# Pairing a minibinder with a cupin strand

An exposed β-strand poses a chemical problem: its backbone offers hydrogen bonds to almost any partner strand, so recognition must come from side chains that suit the surrounding surface. The target here is a cupin from Bacillaceae, and the binder is a 78-residue miniprotein. Every structure and change in binding described here is predicted, not measured.

Target sequence: MKQLNTLESTSLLDIYLSTGNVVEPHIHQNAAELVYCISGSAVVSLLNPFTNQILNLPIKPGQVANIPQAWWHYEIASADHTHLLAIFDAPTPEVIFGSDILRLTPANMMAHTYCLNEQQWKQAVSPIQSTTVISPPANCNQNRDMINQSTQPPTQQQNLYYQDSYYFPLYWGY

Starting binder sequence: GFFELRWYFFYNEEDFDEETLDKAYALFLRLVDSADDAEDLEIEEEEDDDGDGREYKFKVKFRKNGNKVKKTIIVEVR

Structure prediction before any mutation:
């Protein structure tokens, strides 16, 4: 008898990272996501659109973070040999990458909307020439140590989210 | 440094058509876009039909800015 694929709304993403590698900020418009840490360690960061707060969720092997559908998020490896498995509740997850937003939105629209200097904006985003996906370049020596900033122990509220393990934080009104 | 990602999409024959494959391929082309100006660029596209199902595999490998990068989309239809 032929083996059939019976999970109608599932896909998997297998990710290998070195320390400091970032899966760039993005969303999946049609899928929620579980990020399970197989080895190494990472911080999964979410923009909660109901509170406008960034939540930083450290995960170690055997732990998982939940990214609700369409939430802006990114992941940074805090150790070498970091292996993450992402599980999506869609058969073909859609994606909008931050690199594409930054590089493809016309600079005059950004400058007008946010009252920015247009030429300074062009210069700031000019290194983003293609869809990034995972960054930074190995020879990027201009960045601060993002590992220390991203891997600091979460606040007590962030720890409660992490310890409650896969749900929207309860203390935000429900 | 080294990056690798592999994205697996699973369908049965009832839910799979040319539009579904086109979506997966469009995502692959976005992953290839990051290889602009890369060194040692290799792109591979494979289709395997073993009578019990079909697998499409789209791979890009490259070296850029001190990183070795591999990205693969695997579409399994069974």
């Amino acid at each position: 008898m032929k083996q059939l694929n019976t999970l109608e709304s599932t896909s998997l993403l297998d990710i290998y990272l070195s320390t400091g590698n970032v899966v760039e900020p993005h969303i999946h418009q049609n899928a929620a996501e579980l990020v399970y840490c197989i080895s190494g360690s990472a911080v999964v960061s979410l923009l909660n659109p109901f509170t406008n707060q960034i939540l930083n969720l450290p995960i170690k092997p055997g732990q998982v973070a939940n990214i609700p559908q369409a939430w802006w998020h990114y992941e940074i490896a805090s150790a070498d040999h970091t292996h993450l498995l992402a599980i999506f509740d869609a058969p073909t997850p859609e994606v909008i990458f931050g690199s594409d937003i930054l590089r493809l939105t016309p600079a005059n629209m950004m400058a007008h909307t946010y009252c920015l200097n247009e030429q300074q904006w062009k210069q700031a985003v000019s290194p983003i020439q293609s869809t990034t996906v995972i960054s930074p370049p190995a020879n990027c020596n201009q960045n601060r140590d993002m590992i220390n900033q991203s891997t600091q122990p979460p606040t007590q509220q962030q720890n409660l989210y992490y310890q409650d393990s896969y749900y929207f934080p309860l203390y935000w009104g429900y | 440094g080294f990056f690798e990602l592999r994205w697996y999409f699973f369908y049965n024959e009832e839910d799979f058509d040319e539009e579904t494959l086109d979506k997966a391929y469009a995502l692959f082309l976005r992953l290839v876009d990051s290889a602009d100006d890369a060194e040692d660029l290799e792109i591979e596209e494979e289709e395997d039909d073993d009578g019990d199902g079909r697998e499409y595999k789209f791979k890009v490998k490259f070296r850029k800015n001190g990183n070795k990068v591999k990205k693969t989309i695997i579409v399994e239809v069974r």

The binder's first strand pairs with the target strand running through Leu12, Asp14 and Tyr16, while its first helix lies near target Asp100 and Arg103. Each step modifies the incumbent, the best design so far, and is compared with it. Below, residues belong to the binder unless marked as the target's.

## Phenylalanine in place of Leu31, lysine in place of Asp36

Does this pair reduce predicted binding? No, it increases it, and both substitutions carry forward.

Leu31, in the first helix, only grazes target Val133, whereas the larger phenylalanine rests against it. Loop residue Asp36 has no lasting contact, but lysine reaches target Ser130. Trp7 also gains target Val95, and Lys71 gains target Val133. Fuller packing probably helps, though neither substitution can be credited alone.

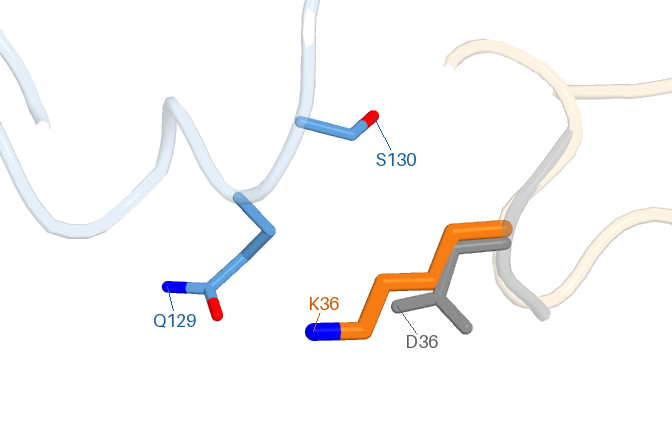
Lysine in place of Asp36 near target Gln129 and Ser130, with the old side chain gray, the new one orange and target residues blue. Each close-up shows one of several predicted models, with close polar atoms joined by dashes; the description keeps to bonds found in a majority of the models.

## Aspartate in place of Glu4, lysine in place of Leu27

Is this variant expected to bind worse? Yes, far worse, and the incumbent stays.

Glu4, in the first strand, pairs its backbone with target Tyr16 and lies against the ring. Helix residue Leu27 brushes target Pro93 and Val95. The variant has no reliable pose, so its contacts are unknown, but lysine may put a charge in nonpolar surroundings.

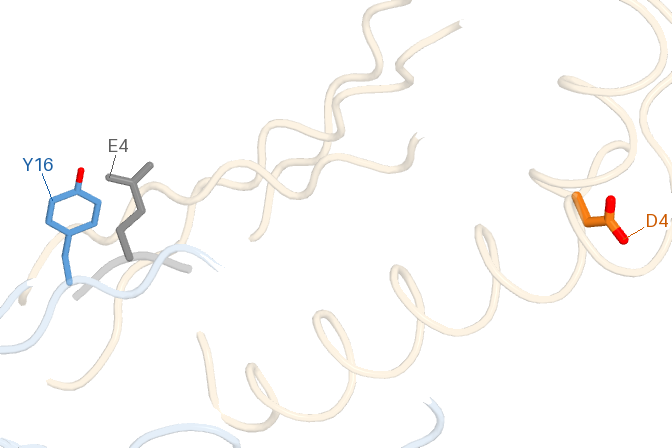
Aspartate in place of Glu4 beside target Tyr16, overlaid on the earlier pose.

## Arginine in place of Glu4, alanine in place of Phe9

Would I regret ordering this, going by the prediction? Probably; computed binding falls sharply.

No convincing complex emerges. Arginine reverses the charge beside target Tyr16, while alanine removes a first-strand ring that covers target Ser11, Thr92 and Pro93. Either could be responsible.

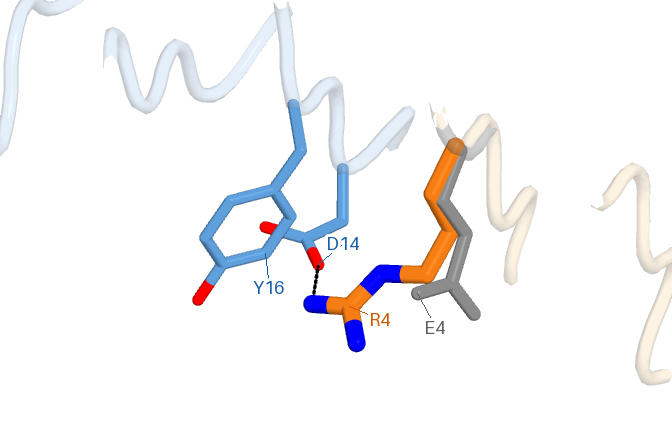
Arginine in place of Glu4, with target Asp14 and Tyr16.

## Tyrosine in place of Phe2, lysine in place of Glu4

Do these substitutions reduce modelled binding? Yes, they reduce it, and are dropped.

Both strand positions keep their contacts: position 2 its backbone hydrogen bond to target Ser18, position 4 its pairing and packing with target Tyr16. Arg6 stops packing against target Asp14, and Phe10 trades target Ser11 for Asn5. These small shifts do not clearly explain the loss.

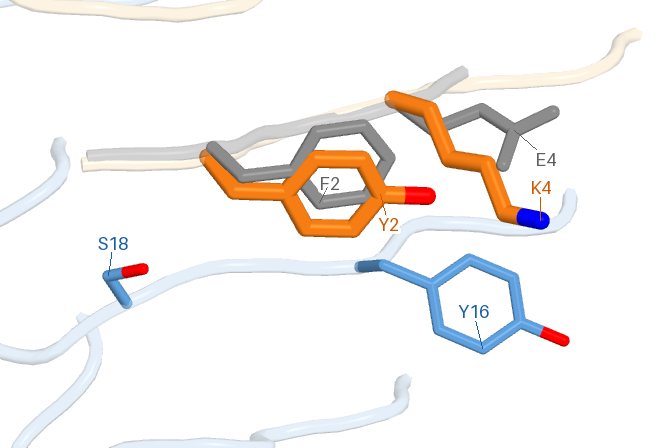
Lysine in place of Glu4 and tyrosine in place of Phe2, with target Tyr16 and Ser18.

## Aspartate in place of Tyr11, glutamine in place of Asp33

Is this variant predicted to bind worse? Yes, much worse, with no dependable pose.

Tyr11, late in the first strand, leans on target Pro91 and hydrogen-bonds to target Thr92 and, through its backbone, Asn5. Helix residue Asp33 forms a salt bridge with target Arg103 and hydrogen bonds with target Ser130 and Thr131. Aspartate lacks the ring, and neutral glutamine cannot form that bridge.

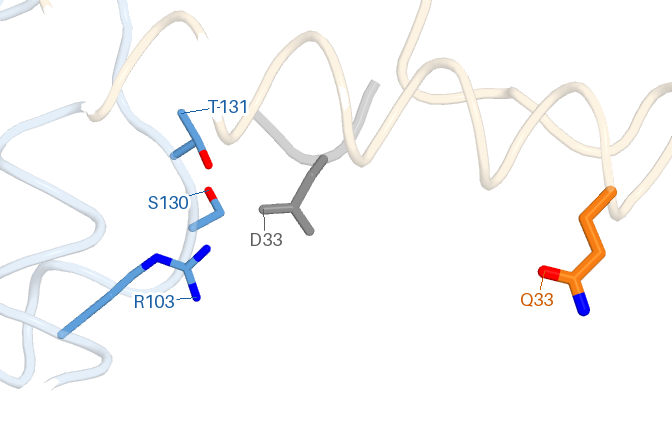
Glutamine in place of Asp33 near target Arg103, Ser130 and Thr131, overlaid on the earlier pose.

## Glutamine in place of Phe3, lysine in place of Arg30

Is this an order I'd regret? No, predicted binding improves, and this becomes the incumbent.

In the first strand, Phe3 touches target Leu17 and Ile134. Glutamine keeps Ile134 and meets target Asn21, a plausible neighbor for an amide. In the helix, Lys30 preserves arginine's salt bridge to target Asp100 and adds packing against target Phe97 and Thr131. The gain comes despite lysine sitting near the like-charged target Arg103, and Arg78 leaving target Gln3.

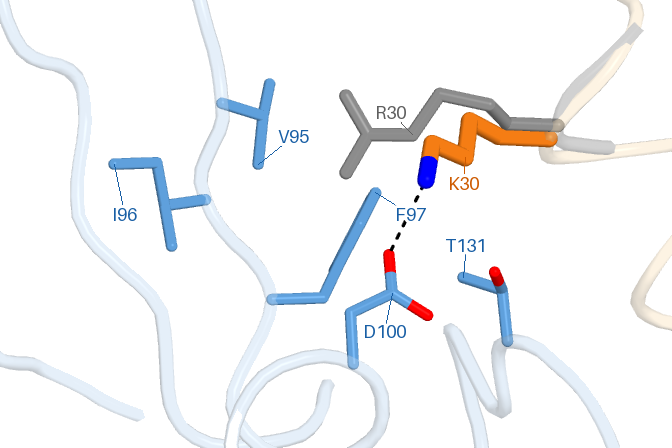
Lysine in place of Arg30 among target Val95, Ile96, Phe97, Asp100 and Thr131.

## Asparagine in place of Phe10, threonine in place of Asn65

Does this pair weaken computed binding? Yes, greatly, so the incumbent stands.

Phe10, in the first strand, covers target Asn5 and Leu12. Loop residue Asn65 rests on target Pro137 and pairs its backbone with target Ala138. The variant cannot be placed with confidence. Asparagine offers less nonpolar surface, and branched threonine may bend the loop differently.

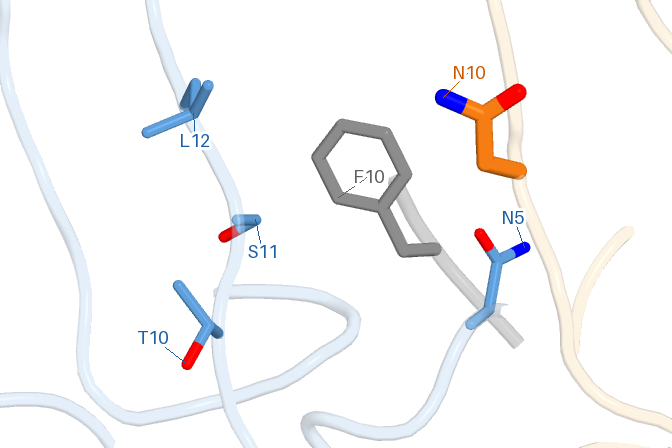
Asparagine in place of Phe10 near target Asn5, Thr10, Ser11 and Leu12, overlaid on the earlier pose.

## Alanine in place of Glu4, serine in place of Tyr11

Should this variant bind worse, according to the prediction? Yes, far worse, without a trustworthy pose.

Both strand side chains shrink, presumably leaving less to cover target Tyr16 and Pro91. Serine has a hydroxyl, but much less reach than tyrosine.

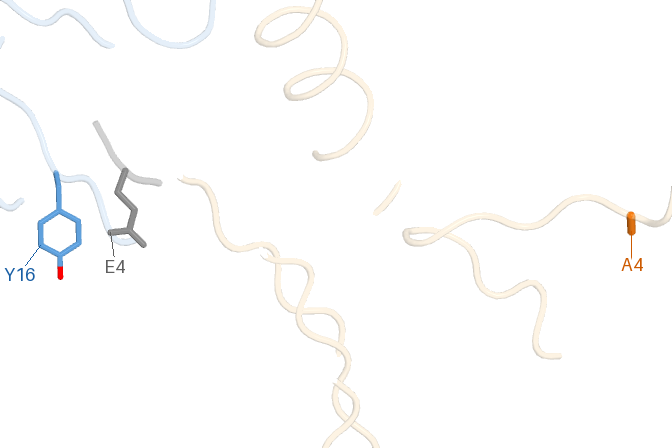
Alanine in place of Glu4 beside target Tyr16, overlaid on the earlier pose.

## Isoleucine in place of Phe2, arginine in place of Tyr11

Would I be sorry to order this one? Probably; predicted binding drops steeply.

The complex is again uncertain. Phe2 bonds to target Ser18 through its backbone, which isoleucine could in principle also do. That makes the lost ring against target Pro91 the likelier suspect.

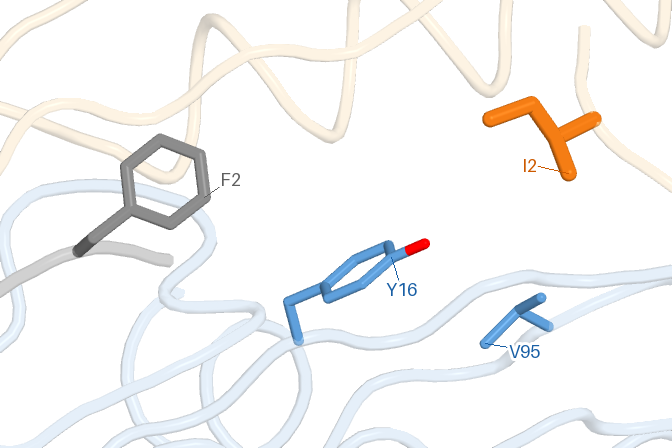
Isoleucine in place of Phe2 near target Tyr16 and Val95, overlaid on the earlier pose.

## Arginine in place of Gln3, aspartate in place of Glu76

Do these substitutions lower predicted binding? Yes, severely, and no credible pose remains.

Arginine brings bulk and charge to the spot between target Asn21 and Ile134. Glu76, in the fourth strand, bonds to target Asn5 through its backbone, and aspartate is less inclined to form strands. The cause is unresolved.

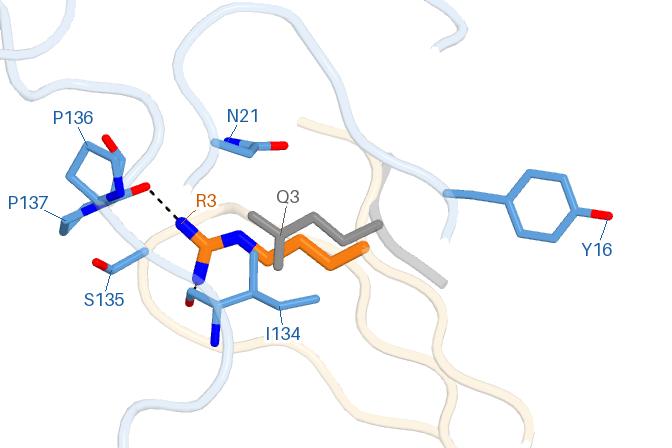
Arginine in place of Gln3, with target Tyr16, Asn21, Ile134, Ser135, Pro136 and Pro137.

## Valine in place of Leu5 and Trp7, tyrosine in place of Ala24, arginine in place of Asp33

Is this variant expected to bind worse? Yes, far worse, with its placement uncertain.

On the first strand, Leu5 contacts target Leu13, Ile15 and Ile134, and Trp7 nestles among target Leu13, His28, Phe88, Pro93 and Val95. Valines probably underfill this surface. In the helix, tyrosine adds bulk where Ala24 skims target Thr92, and arginine could repel target Arg103.

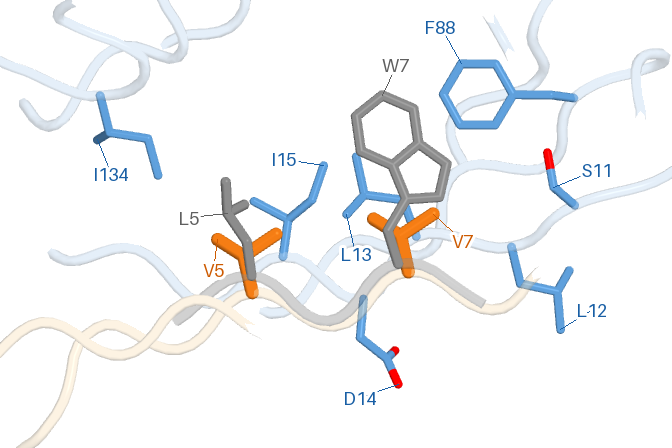
Valines in place of Trp7 and Leu5 near target Ser11 through Ile15, Phe88 and Ile134, overlaid on the earlier pose.

## Valine in place of Glu4, leucine in place of Tyr11, aspartate in place of Ser34, serine in place of Glu76

Would I regret ordering this combination? Probably; modelled binding is far poorer, and no pose is convincing.

Leucine cannot supply tyrosine's side-chain hydrogen bond to target Thr92. Aspartate adds charge where helix residue Ser34 grazes target Ser130 through Val133. The positions facing target Tyr16 and Asn5 change too, so blame cannot be assigned.

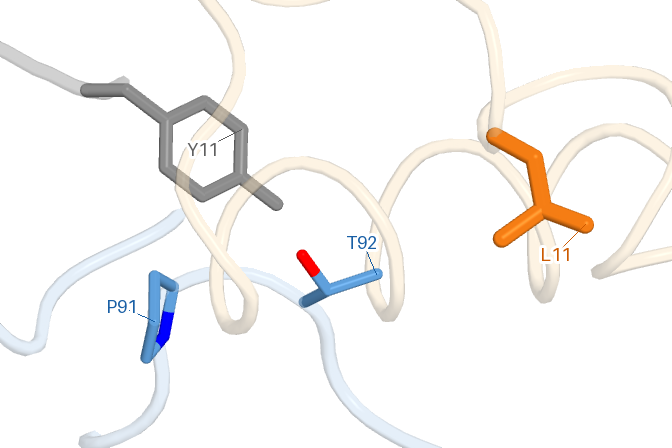
Leucine in place of Tyr11 beside target Pro91 and Thr92, overlaid on the earlier pose.

## Tyrosine in place of Phe2 and Lys71, lysine in place of Leu41, serine in place of Gly53

Does this set reduce predicted binding? No, it increases it, and the whole set joins the incumbent.

Tyr2 keeps the backbone bond to target Ser18 and adds packing against target Tyr16. In the fourth strand, Tyr71 lies on target Val133, as lysine did, but with a broader face. Asn12 gains packing against target Asn5, while loop positions 41 and 53 have no steady contact before or after. Tyr2 also appeared in the poorer Lys4 variant, so its effect may depend on its companions.

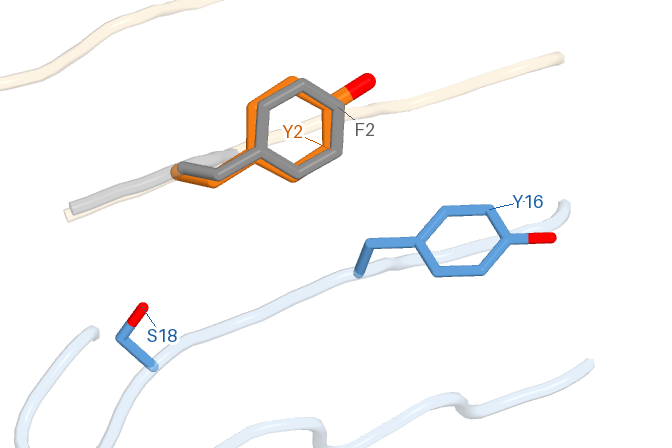
Tyrosine in place of Phe2, with target Tyr16 and Ser18.

## Phenylalanine in place of Gln3, glutamine in place of Leu5, serine in place of Asn12, leucine in place of Glu76

Is this variant predicted to bind worse? Yes, worse, and it is set aside.

Phe3 keeps glutamine's neighbors, but Gln5 loses target Ile15 and puts an amide against nonpolar target Leu13 and Ile134. Trp7 loses target His28 and Val95, and Asp33 sits near the like-charged target Asp100. Ser12, ending the first strand, gives up asparagine's hydrogen bond to target Asn5. Leu76 gains a backbone bond there, apparently too little compensation.

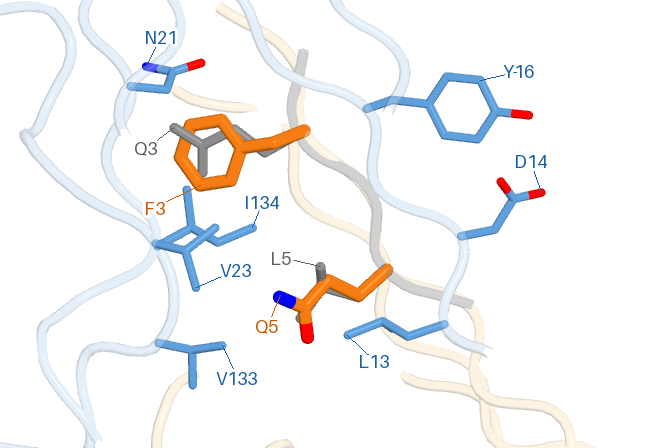
Glutamine in place of Leu5 and phenylalanine in place of Gln3, with target Leu13, Asp14, Tyr16, Asn21, Val23, Val133 and Ile134.

## Aspartate in place of Glu4, tyrosine in place of Phe10

Would I regret ordering this pair? Probably; computed binding gets worse.

Asp4 retains its pairing and packing with target Tyr16. Tyr10 keeps target Asn5 and Leu12 but loses target Ser11. The contacts explain little, though aspartate's weaker strand preference could contribute.

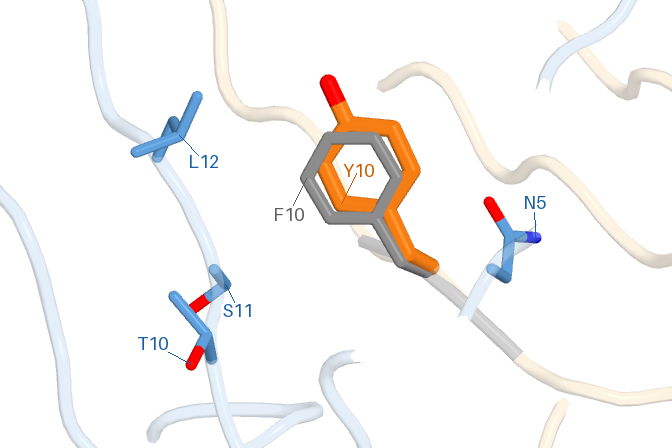
Tyrosine in place of Phe10, with target Asn5, Thr10, Ser11 and Leu12.

## Leucine in place of Trp7, methionine in place of Tyr8, valine in place of Phe10, glutamine in place of Arg78

Do these substitutions reduce predicted binding? Yes, drastically, and the incumbent remains.

Leu7 keeps only target Leu13 of tryptophan's neighbors. Met8 preserves backbone pairing with target Leu12 but loses tyrosine's packing there. Val10 and the terminal Gln78 have no lasting contacts, and Tyr11 and Asn12 let go of target Asn5. Backbone pairing seems insufficient without the rings.

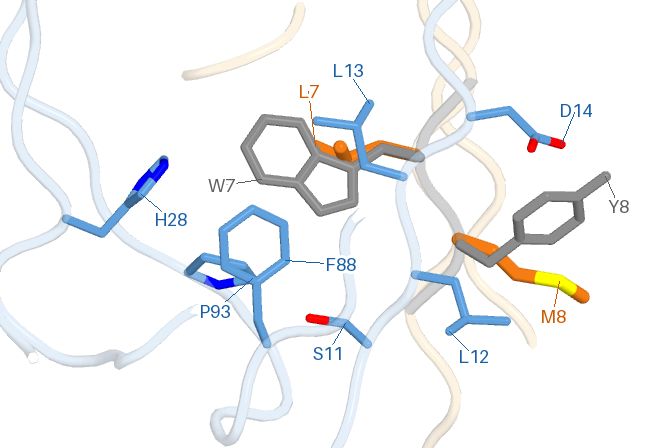
Leucine in place of Trp7 and methionine in place of Tyr8, with target Ser11 through Asp14, His28, Phe88 and Pro93.

## What this target wants

The best design carries Tyr2, Gln3, Lys30, Phe31, Lys36, Lys41, Ser53 and Tyr71. It is predicted to bind far better than the start, with a confidently modelled interface.

Final binder sequence: GYQELRWYFFYNEEDFDEETLDKAYALFLKFVDSAKDAEDKEIEEEEDDDGDSREYKFKVKFRKNGNKVKYTIIVEVR

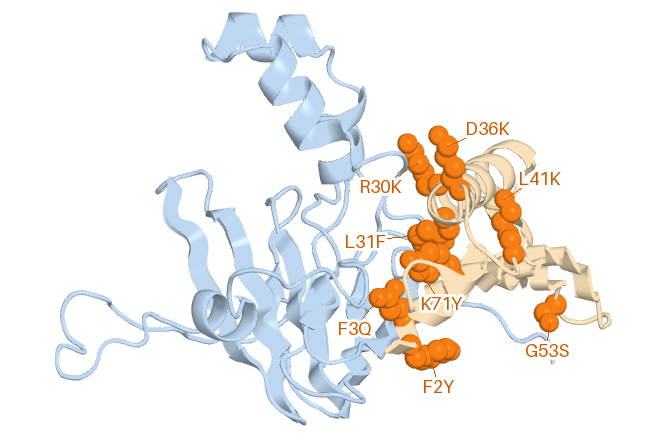
The final complex, with the target pale blue, the binder pale orange and side chains that differ from the start as orange spheres.

The predictions favor a first strand paired through positions 4, 6 and 8, with Arg6 bridging to target Asp14. Leu5 and Trp7 fill the nonpolar surface around target Leu13, Tyr8 and Phe10 cover target Leu12, and Phe9 and Tyr11 cover target Pro91 through Pro93. Every variant replacing Glu4 or Tyr11 fares worse, although always alongside other substitutions.

Beyond that strand, they favor a positive residue at 30 for target Asp100, a negative one at 33 for target Arg103, and rings at 31 and 71 against target Val133. They weigh against shrinking the strand's aromatic side chains, making position 5 polar, or removing the negative charge at 33.